Biochemist: The target is ADP-ribosylation factor-like protein 14 from Dipodomys, a small GTPase of the Arf family, possibly shown as one domain.
Target sequence: MGQLSCRNRNVKQVHVLLLGLDWAGKSTVLYKLKHAQDFTTLPTIGFNVEMIEVEDGPPITVWDIGGQEKMRPTWSLHCEEADGLVYVVDSTDQRRLKDSCKEFKHILSNKHLKNVPVLILANKQDAPGALNAEDITRMFKVHKLCSSRSWYVQPCCALTGKGLAEASAKLTSFLKSHRKTRDTLAFFKQK
The binder is a 65-residue minibinder.
Starting design: GEIERELMRLATKMDVPAHTYRILAVLYEGADGDERDEIARHMRDSVDDYGDLAEAYDAAERRRQ

This is the structural model for those sequences.
Amino acid sequence: MGQLSCRNRNVKQVHVLLLGLDWAGKSTVLYKLKHAQDFTTLPTIGFNVEMIEVEDGPPITVWDIGGQEKMRPTWSLHCEEADGLVYVVDSTDQRRLKDSCKEFKHILSNKHLKNVPVLILANKQDAPGALNAEDITRMFKVHKLCSSRSWYVQPCCALTGKGLAEASAKLTSFLKSHRKTRDTLAFFKQK
Amino acid sequence: GEIERELMRLATKMDVPAHTYRILAVLYEGADGDERDEIARHMRDSVDDYGDLAEAYDAAERRRQ
Repeated sequence: MGQLSCRNRNVKQVHVLLLGLDWAGKSTVLYKLKHAQDFTTLPTIGFNVEMIEVEDGPPITVWDIGGQEKMRPTWSLHCEEADGLVYVVDSTDQRRLKDSCKEFKHILSNKHLKNVPVLILANKQDAPGALNAEDITRMFKVHKLCSSRSWYVQPCCALTGKGLAEASAKLTSFLKSHRKTRDTLAFFKQK
Repeated sequence: GEIERELMRLATKMDVPAHTYRILAVLYEGADGDERDEIARHMRDSVDDYGDLAEAYDAAERRRQ
């Protein structure tokens, strides 16, 4: 009786939040990173979850959380379990970039995300007028907001896939380092 | 090896319905009428999905032995 258990599952699961304003390219990023195993989208509910295979690591669940008002009560629950944050930015829309920066600051104010690594995808780099990664870093004040954690601003074009392999590798690296720091139980499995 | 990777994949897949259920429970509190009933149906589906994956995980674990 006591031998039946998911307790034999000692490996902590890896959760990544995928956030950003609508139209920044979140769905395209998910599609390009993984030819998806469809975990069901719930169209009337407004969130999506995908399982992504990454190089040299365990599978990652990625939570694409809607920015709609009705979804806001769920954000703290997602933040409690997050091991990484990917924030997608439309580099071409300077008006929406200001709104995106405000949302980014708000998200990072959550205490559960204090030490969580952050990958910013500066998307749509192929378009005229796109701000480069250095500009995005300055506008979002990433050096100050992310001083206590690992972070990177990856230029990309989700439509063509440029920059996404580099993004995936960087994310995997951050998740490995973060897990070792946070989860002391994992060292028993590595011996 | 191969069975260890399969166990990890199944455990990761189980995380999806488990977390989905918790999200739906929060949304259920804020919903009423038909929307609440729809959320409840999805919550039940999540429980069933979790159970199916747990059974698959247990079967894979027995094969490891």
How does it sit on the target?

Structural biologist: Mostly through its first helix. The binder's Met8 packs against the target's Val11 and Pro58, and its Arg9 forms a salt bridge with the target's Glu53. Further along, Val16, His19, Thr20, Ile23 and Leu24 cover a largely greasy surface that includes the target's Leu42, Phe47, Trp63 and Leu77. Near the end of that helix, Arg22 pairs with the target's Glu81, while Val26 and Leu27 reach Met71, Pro73 and Thr74. The second helix adds little: Glu38 at the target's Thr44 and His42 at Leu42.

Biochemist: How far can we trust what follows?

Structural biologist: The structures are models, and each verdict on binding is computed too, from how a structure prediction model scored the interface. Nothing here is a measurement.

Biochemist: Start with Lys13 in helix 1, which lies against the target's Met51. What does p.Lys13Arg do to binding?

Structural biologist: Nothing notable; predicted binding holds steady, so the working design keeps Lys13. Arginine rests on the same Met51. Both side chains are long and positively charged, which probably makes them interchangeable here.

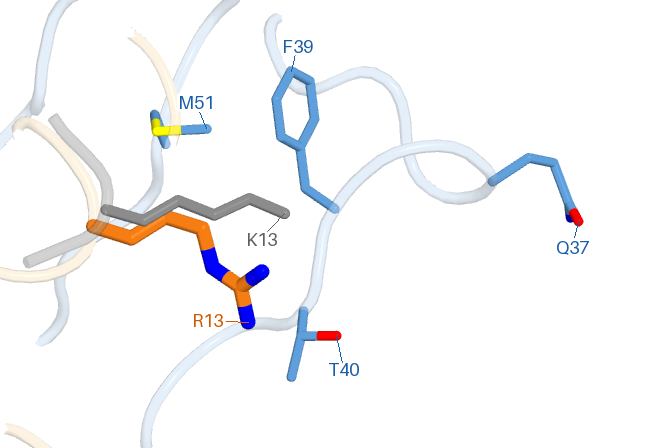
Close-up of p.Lys13Arg, with the old side chain in gray, the new one in orange and the target's Gln37, Phe39, Thr40 and Met51 in blue. Throughout, dashed lines are the polar contacts of just the one model drawn; the discussion ignores those that don't recur across predictions.

Biochemist: Tyr57 is in helix 2, only grazing the target's Asn8. What happens to binding if we go with p.Tyr57Lys?

Structural biologist: It is predicted to get much weaker, so Tyr57 stays. The model can't place Lys57 reliably, and the slight contact with Asn8 seems too small to explain such a large drop. Losing an aromatic ring that supports the binder's own fold is one possibility, but the contacts don't show it.

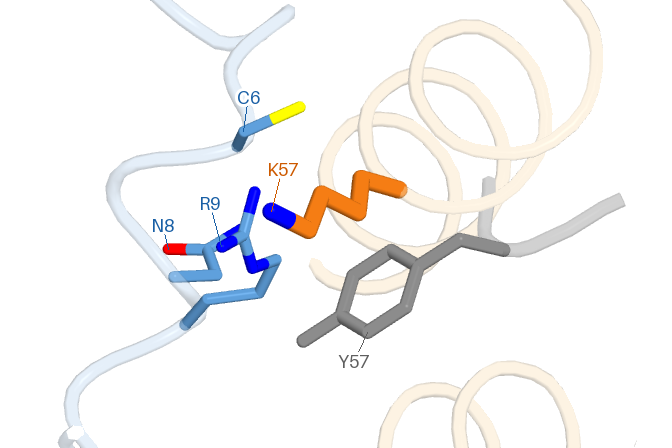
Close-up of p.Tyr57Lys laid onto the earlier design's pose, with the target's Cys6, Asn8 and Arg9.

Biochemist: Now a pair in the middle of helix 1. His19 touches the target's Trp63, Leu77 and His78, with a hydrogen bond to His78, and Thr20 packs on Phe47. Quick question: do p.His19Met and p.Thr20Ile together make the binder bind the target better?

Structural biologist: Yes, predicted binding goes up, and both mutations enter the working design. Met19 gives up the His78 contacts but keeps Trp63 and Leu77, and adds His15 and Glu81. Ile20 keeps Phe47 and gains Trp63. Two greasier side chains probably suit this nonpolar patch better, though the pair was tried together, so neither can claim the gain.

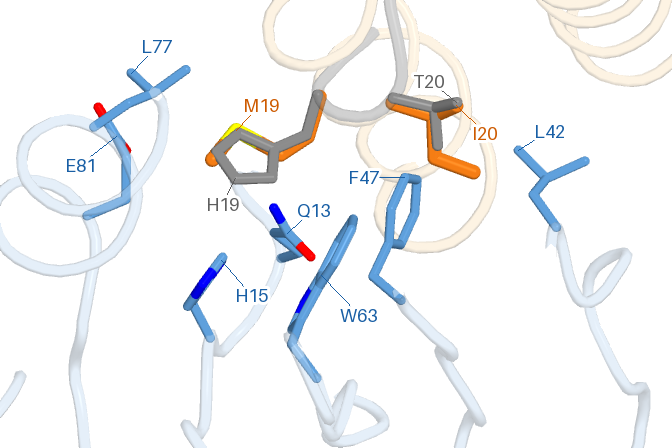
Close-up of p.His19Met and p.Thr20Ile, with the target's Gln13, His15, Leu42, Phe47, Trp63, Leu77 and Glu81.

Biochemist: Towards the start of helix 1, Arg9 lies against the target's Glu53, and Ala11 packs on Asn8 and Val11. True or false: with p.Arg9Glu and p.Ala11Gly, the binder no longer binds the target as well as the working design.

Structural biologist: True, it is predicted to bind far less well, and neither mutation is kept. Neither new residue gets a dependable position. Glu9 would put a negative charge near the target's negative Glu53, a likely source of trouble. Gly11 also removes a small nonpolar contact, and the two effects can't be separated.

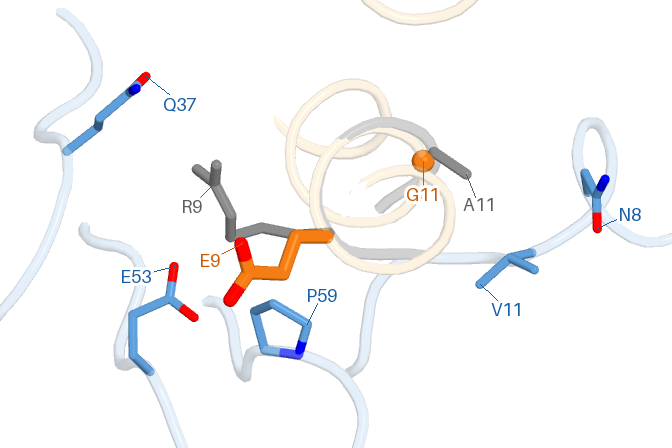
Close-up of p.Arg9Glu and p.Ala11Gly laid onto the earlier design's pose, with the target's Asn8, Val11, Gln37, Glu53 and Pro59.

Biochemist: Back to Met19, now touching the target's His15, Trp63, Leu77 and Glu81. What does p.Met19Phe do to the strength of the complex?

Structural biologist: It weakens it, by prediction, so Met19 stays. Phe19 still meets His15, Trp63 and Glu81, but exchanges Leu77 for His78. A rigid ring may fit this spot less well than methionine's flexible chain. Some new contacts appear elsewhere, such as Tyr21 with the target's Leu4, without rescuing the score.

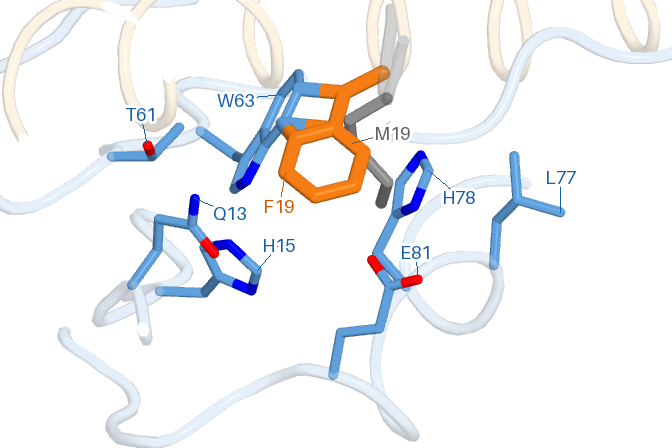
Close-up of p.Met19Phe, with the target's Gln13, His15, Thr61, Trp63, Leu77, His78 and Glu81.

Biochemist: Lys13 again, but this time losing its charge. Characterise the binding outcome of p.Lys13Gln.

Structural biologist: Unchanged binding, as far as the model can tell, and Lys13 remains. Gln13 still packs on the target's Met51 and also reaches Phe39. With arginine and glutamine both tolerated, a positive charge doesn't appear to be essential here.

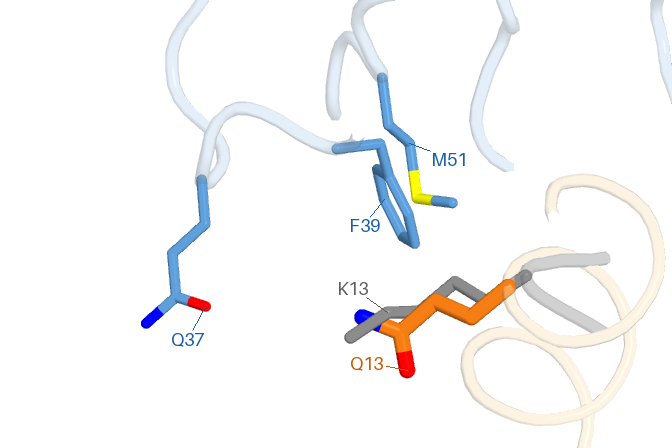
Close-up of p.Lys13Gln, with the target's Gln37, Phe39 and Met51.

Biochemist: Asp15, in helix 1, packs on the target's Lys12 and Gln13 and its side chain hydrogen-bonds to the backbone of Gln13. Leu53, in helix 2, has no lasting target contact. What do p.Asp15Gly and p.Leu53Pro do to binding?

Structural biologist: Together they are predicted to weaken it severely, so both are dropped. Neither new residue is placed with confidence. Proline inside a helix tends to disrupt it, which makes p.Leu53Pro a reasonable suspect, but this design alone can't clear p.Asp15Gly.

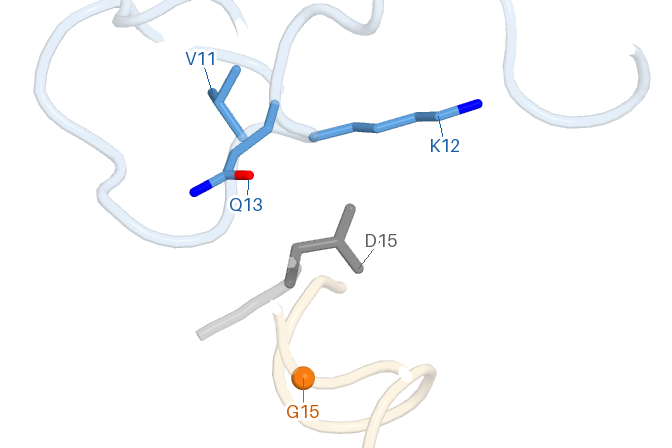
Close-up of p.Asp15Gly, with the target's Val11, Lys12 and Gln13.

Biochemist: In helix 2, Glu38 packs on and hydrogen-bonds to the target's Thr44, while Arg64, near the end of the chain, has no steady partner. What happens to binding if we go with p.Glu38Gln and p.Arg64Lys?

Structural biologist: Nothing much; it is predicted to be roughly unchanged, and the working design stands. Gln38 has only a faint contact with Thr44, so that interaction probably contributes little. Lys64 keeps the positive charge and, like Arg64, finds no steady partner.

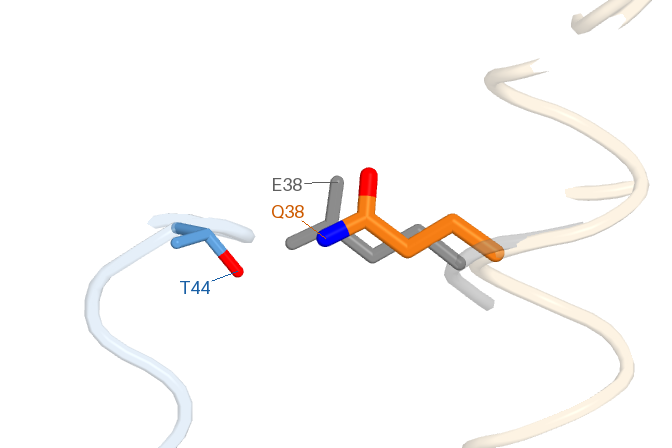
Close-up of p.Glu38Gln, with the target's Thr44.

Biochemist: Ile23 is in the greasy stretch of helix 1, against the target's Phe47, Trp63, Thr74 and His78. Quick question: does p.Ile23Leu make the binder bind the target better?

Structural biologist: No, predicted binding stays about the same, and Ile23 is retained. Leu23 keeps all four contacts and adds Leu77. The two side chains are similar in size and greasiness, so the swap is probably close to neutral.

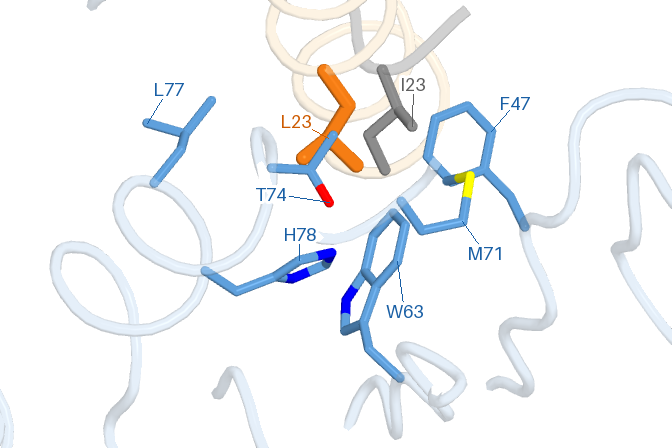
Close-up of p.Ile23Leu, with the target's Phe47, Trp63, Met71, Thr74, Leu77 and His78.

Biochemist: Keep that leucine, then, and add a change at Glu61, a helix 2 residue with no steady target contact. True or false: with p.Ile23Leu and p.Glu61Trp, the binder no longer binds the target as well as the working design.

Structural biologist: True, it is predicted to bind far less well, and neither mutation is adopted. Both new side chains lack a trustworthy position. Since p.Ile23Leu alone made no real difference, suspicion falls on p.Glu61Trp or on the combination. Glu61 had no target contact to lose, so the contacts don't explain why.

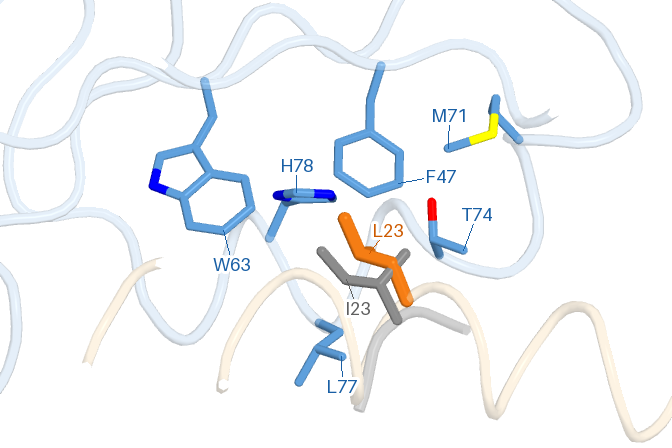
Close-up of p.Ile23Leu laid onto the earlier design's pose, with the target's Phe47, Trp63, Met71, Thr74, Leu77 and His78.

Biochemist: Next, Pro17 in helix 1, which packs on the target's Phe39, and Gly51 in helix 2, which has no steady contact. What do p.Pro17Tyr and p.Gly51Asp do to the strength of the complex?

Structural biologist: They strengthen it considerably, by prediction, and both join the working design. Tyr17 stays against Phe39, while Asp51 gains a salt bridge with the target's Arg7. That pairing of opposite charges is an appealing explanation, but the mutations came together, so the credit stays shared.

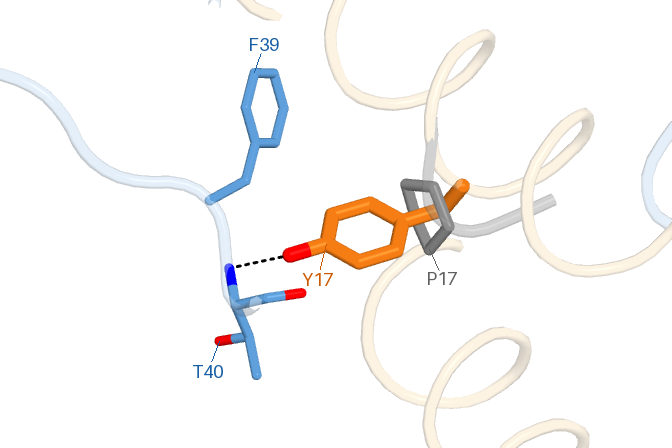
Close-up of p.Pro17Tyr, with the target's Phe39 and Thr40.

Biochemist: Now Tyr17 itself, along with Tyr50 in helix 2, which packs on the target's Arg7 and hydrogen-bonds to the backbone of Asn8. Characterise the binding outcome of p.Tyr17Arg and p.Tyr50Phe.

Structural biologist: Unchanged binding, according to the prediction, so both tyrosines stay. Arg17 exchanges the Phe39 contact for a hydrogen bond to the target's Thr40. Phe50, without the hydroxyl, loses the Asn8 bond and the Arg7 contact but packs on Leu4. New contacts may be making up for lost ones, although a gain from one mutation could also hide a loss from the other.

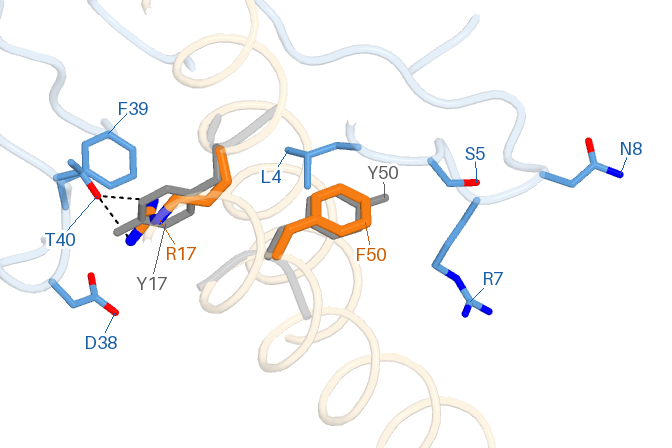
Close-up of p.Tyr17Arg and p.Tyr50Phe, with the target's Leu4, Ser5, Arg7, Asn8, Asp38, Phe39 and Thr40.

Biochemist: Asp15 still touches the target's Lys12 and Gln13 and hydrogen-bonds to the backbone of Gln13. What does p.Asp15Gly do to binding on its own?

Structural biologist: It strengthens binding, by prediction, and Gly15 enters the working design. The contacts don't readily explain that: the hydrogen bond goes, and Gly15 only brushes the target's Val11 and Gln13. The neighbouring Met14 does gain a contact with Val11. It also makes p.Leu53Pro, or its pairing with the glycine, the likelier problem in the earlier double mutant.

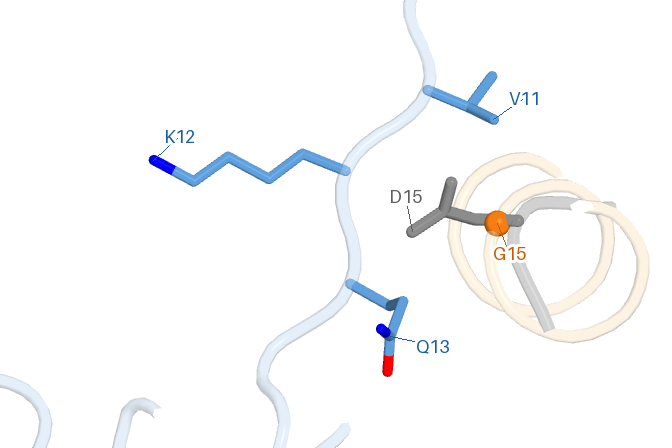
Close-up of p.Asp15Gly, with the target's Val11, Lys12 and Gln13.

Biochemist: Near the start of helix 1, Met8 packs on the target's Gly57 and Pro58, and Thr12 on Met51 and Pro59. What happens to binding if we go with p.Met8Ile and p.Thr12Val?

Structural biologist: It is predicted to get much weaker, so Met8 and Thr12 stay. Neither replacement is positioned reliably. Isoleucine and valine are both branched next to the backbone, and may fit less easily against this surface, but the pair doesn't show which change does the harm.

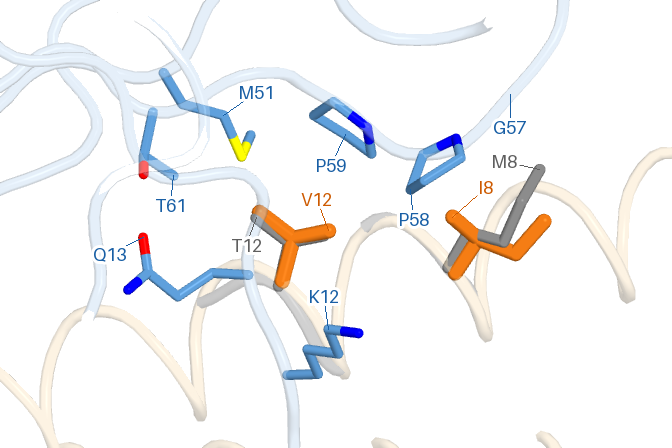
Close-up of p.Met8Ile and p.Thr12Val laid onto the earlier design's pose, with the target's Lys12, Gln13, Met51, Gly57, Pro58, Pro59 and Thr61.

Biochemist: Val16 packs on the target's Val49, Thr61 and Trp63, and Met19 now spans His15, Trp63, Leu77, His78 and Glu81. Quick question: do p.Val16Glu and p.Met19Leu make the binder bind the target better?

Structural biologist: No, it is predicted to bind far worse, and both are rejected. The model settles on no clear position for either residue. Glu16 would bring a charge to a mostly nonpolar patch, probably at a high cost. Leu19 is the milder change, but its share is unknown.

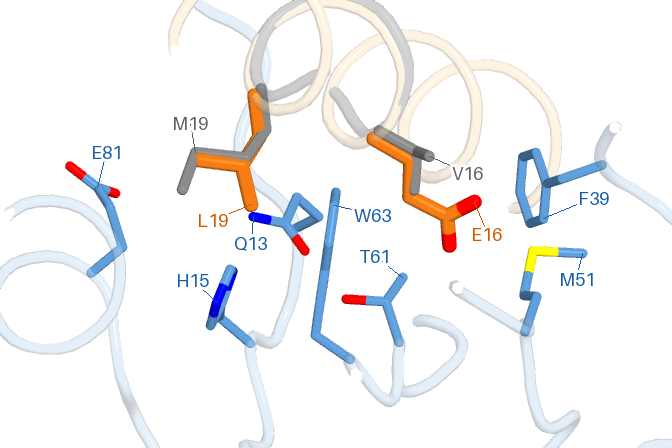
Close-up of p.Val16Glu and p.Met19Leu laid onto the earlier design's pose, with the target's Gln13, His15, Phe39, Met51, Thr61, Trp63 and Glu81.

Biochemist: Leu24, further along helix 1, packs on the target's Ile45. True or false: with p.Leu24Pro, the binder no longer binds the target as well as the working design.

Structural biologist: True, predicted binding falls sharply, and Leu24 stays. Pro24 has no steady target contact, and nearby Ile23 loses Trp63 and His78. Proline probably disturbs the helix as well as removing a greasy side chain.

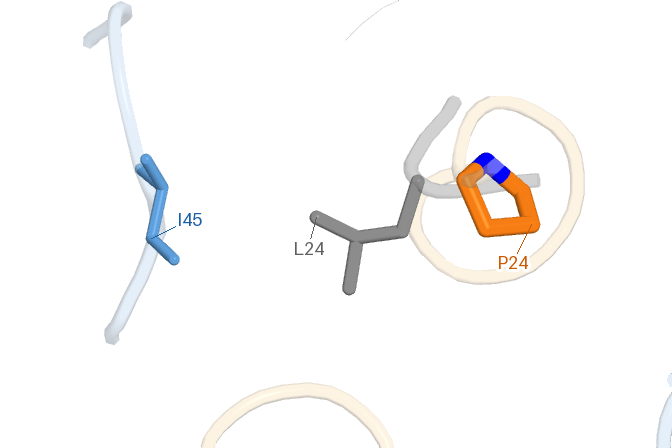
Close-up of p.Leu24Pro, with the target's Ile45.

Biochemist: And Gly15, which only brushes the target's Val11 and Gln13? What does p.Gly15Phe do to the strength of the complex?

Structural biologist: It weakens it greatly, by prediction, so Gly15 stays. Phe15 has no dependable position, and a large ring is probably too bulky for this spot.

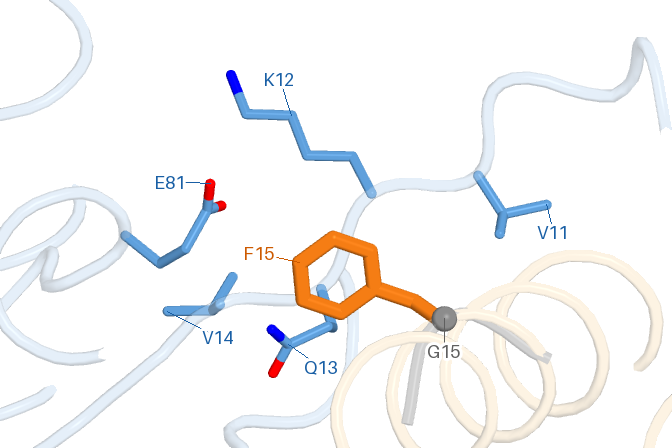
Close-up of p.Gly15Phe laid onto the earlier design's pose, with the target's Val11, Lys12, Gln13, Val14 and Glu81.

Biochemist: Which design comes out best?

Structural biologist: The one carrying p.Asp15Gly, p.Pro17Tyr, p.His19Met, p.Thr20Ile and p.Gly51Asp, predicted to bind far better than the start.
Final design: GEIERELMRLATKMGVYAMIYRILAVLYEGADGDERDEIARHMRDSVDDYDDLAEAYDAAERRRQ

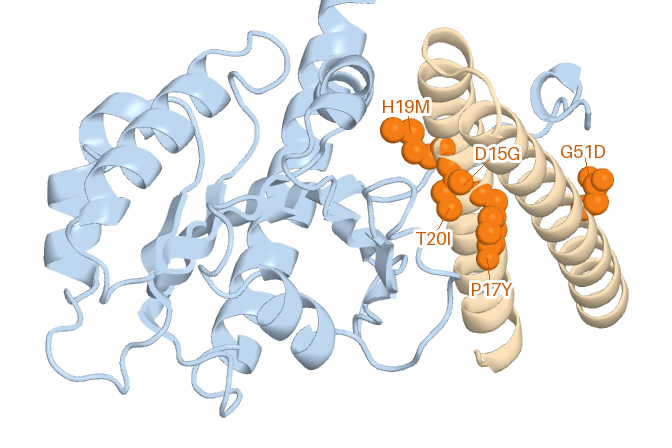
The whole final complex, with the target in pale blue, the binder in pale orange and the side chains that differ from the start as orange spheres.

Biochemist: So what does this target want from a binder?

Structural biologist: The predictions favor a first helix with a greasy face. Val16, Met19, Ile20, Ile23 and Leu24 cover the target's Phe47, Trp63, Leu77 and Ile45. At 19, methionine is favored over phenylalanine; its advantage over histidine was seen only alongside Ile20. Position 23 accepts isoleucine or leucine. Position 24 should avoid proline, and a charge at 16 looks risky, though that was tested only in a pair.

Near the start of that helix, the safest choice is to keep Met8, Thr12 and Arg9, whose positive charge suits the target's Glu53. All three were tested only in pairs. Position 15 favors glycine over aspartate and rejects phenylalanine, so small seems best. Position 13 is forgiving, with lysine, arginine and glutamine all scoring alike.

In helix 2, Asp51 is worth keeping for its predicted salt bridge with the target's Arg7, although its gain came with Tyr17. Tyr57 also matters, despite its slight target contact. And a residue that touches nothing isn't automatically free to change: the poor results with p.Leu53Pro and p.Glu61Trp, each tested in a pair, argue for caution there.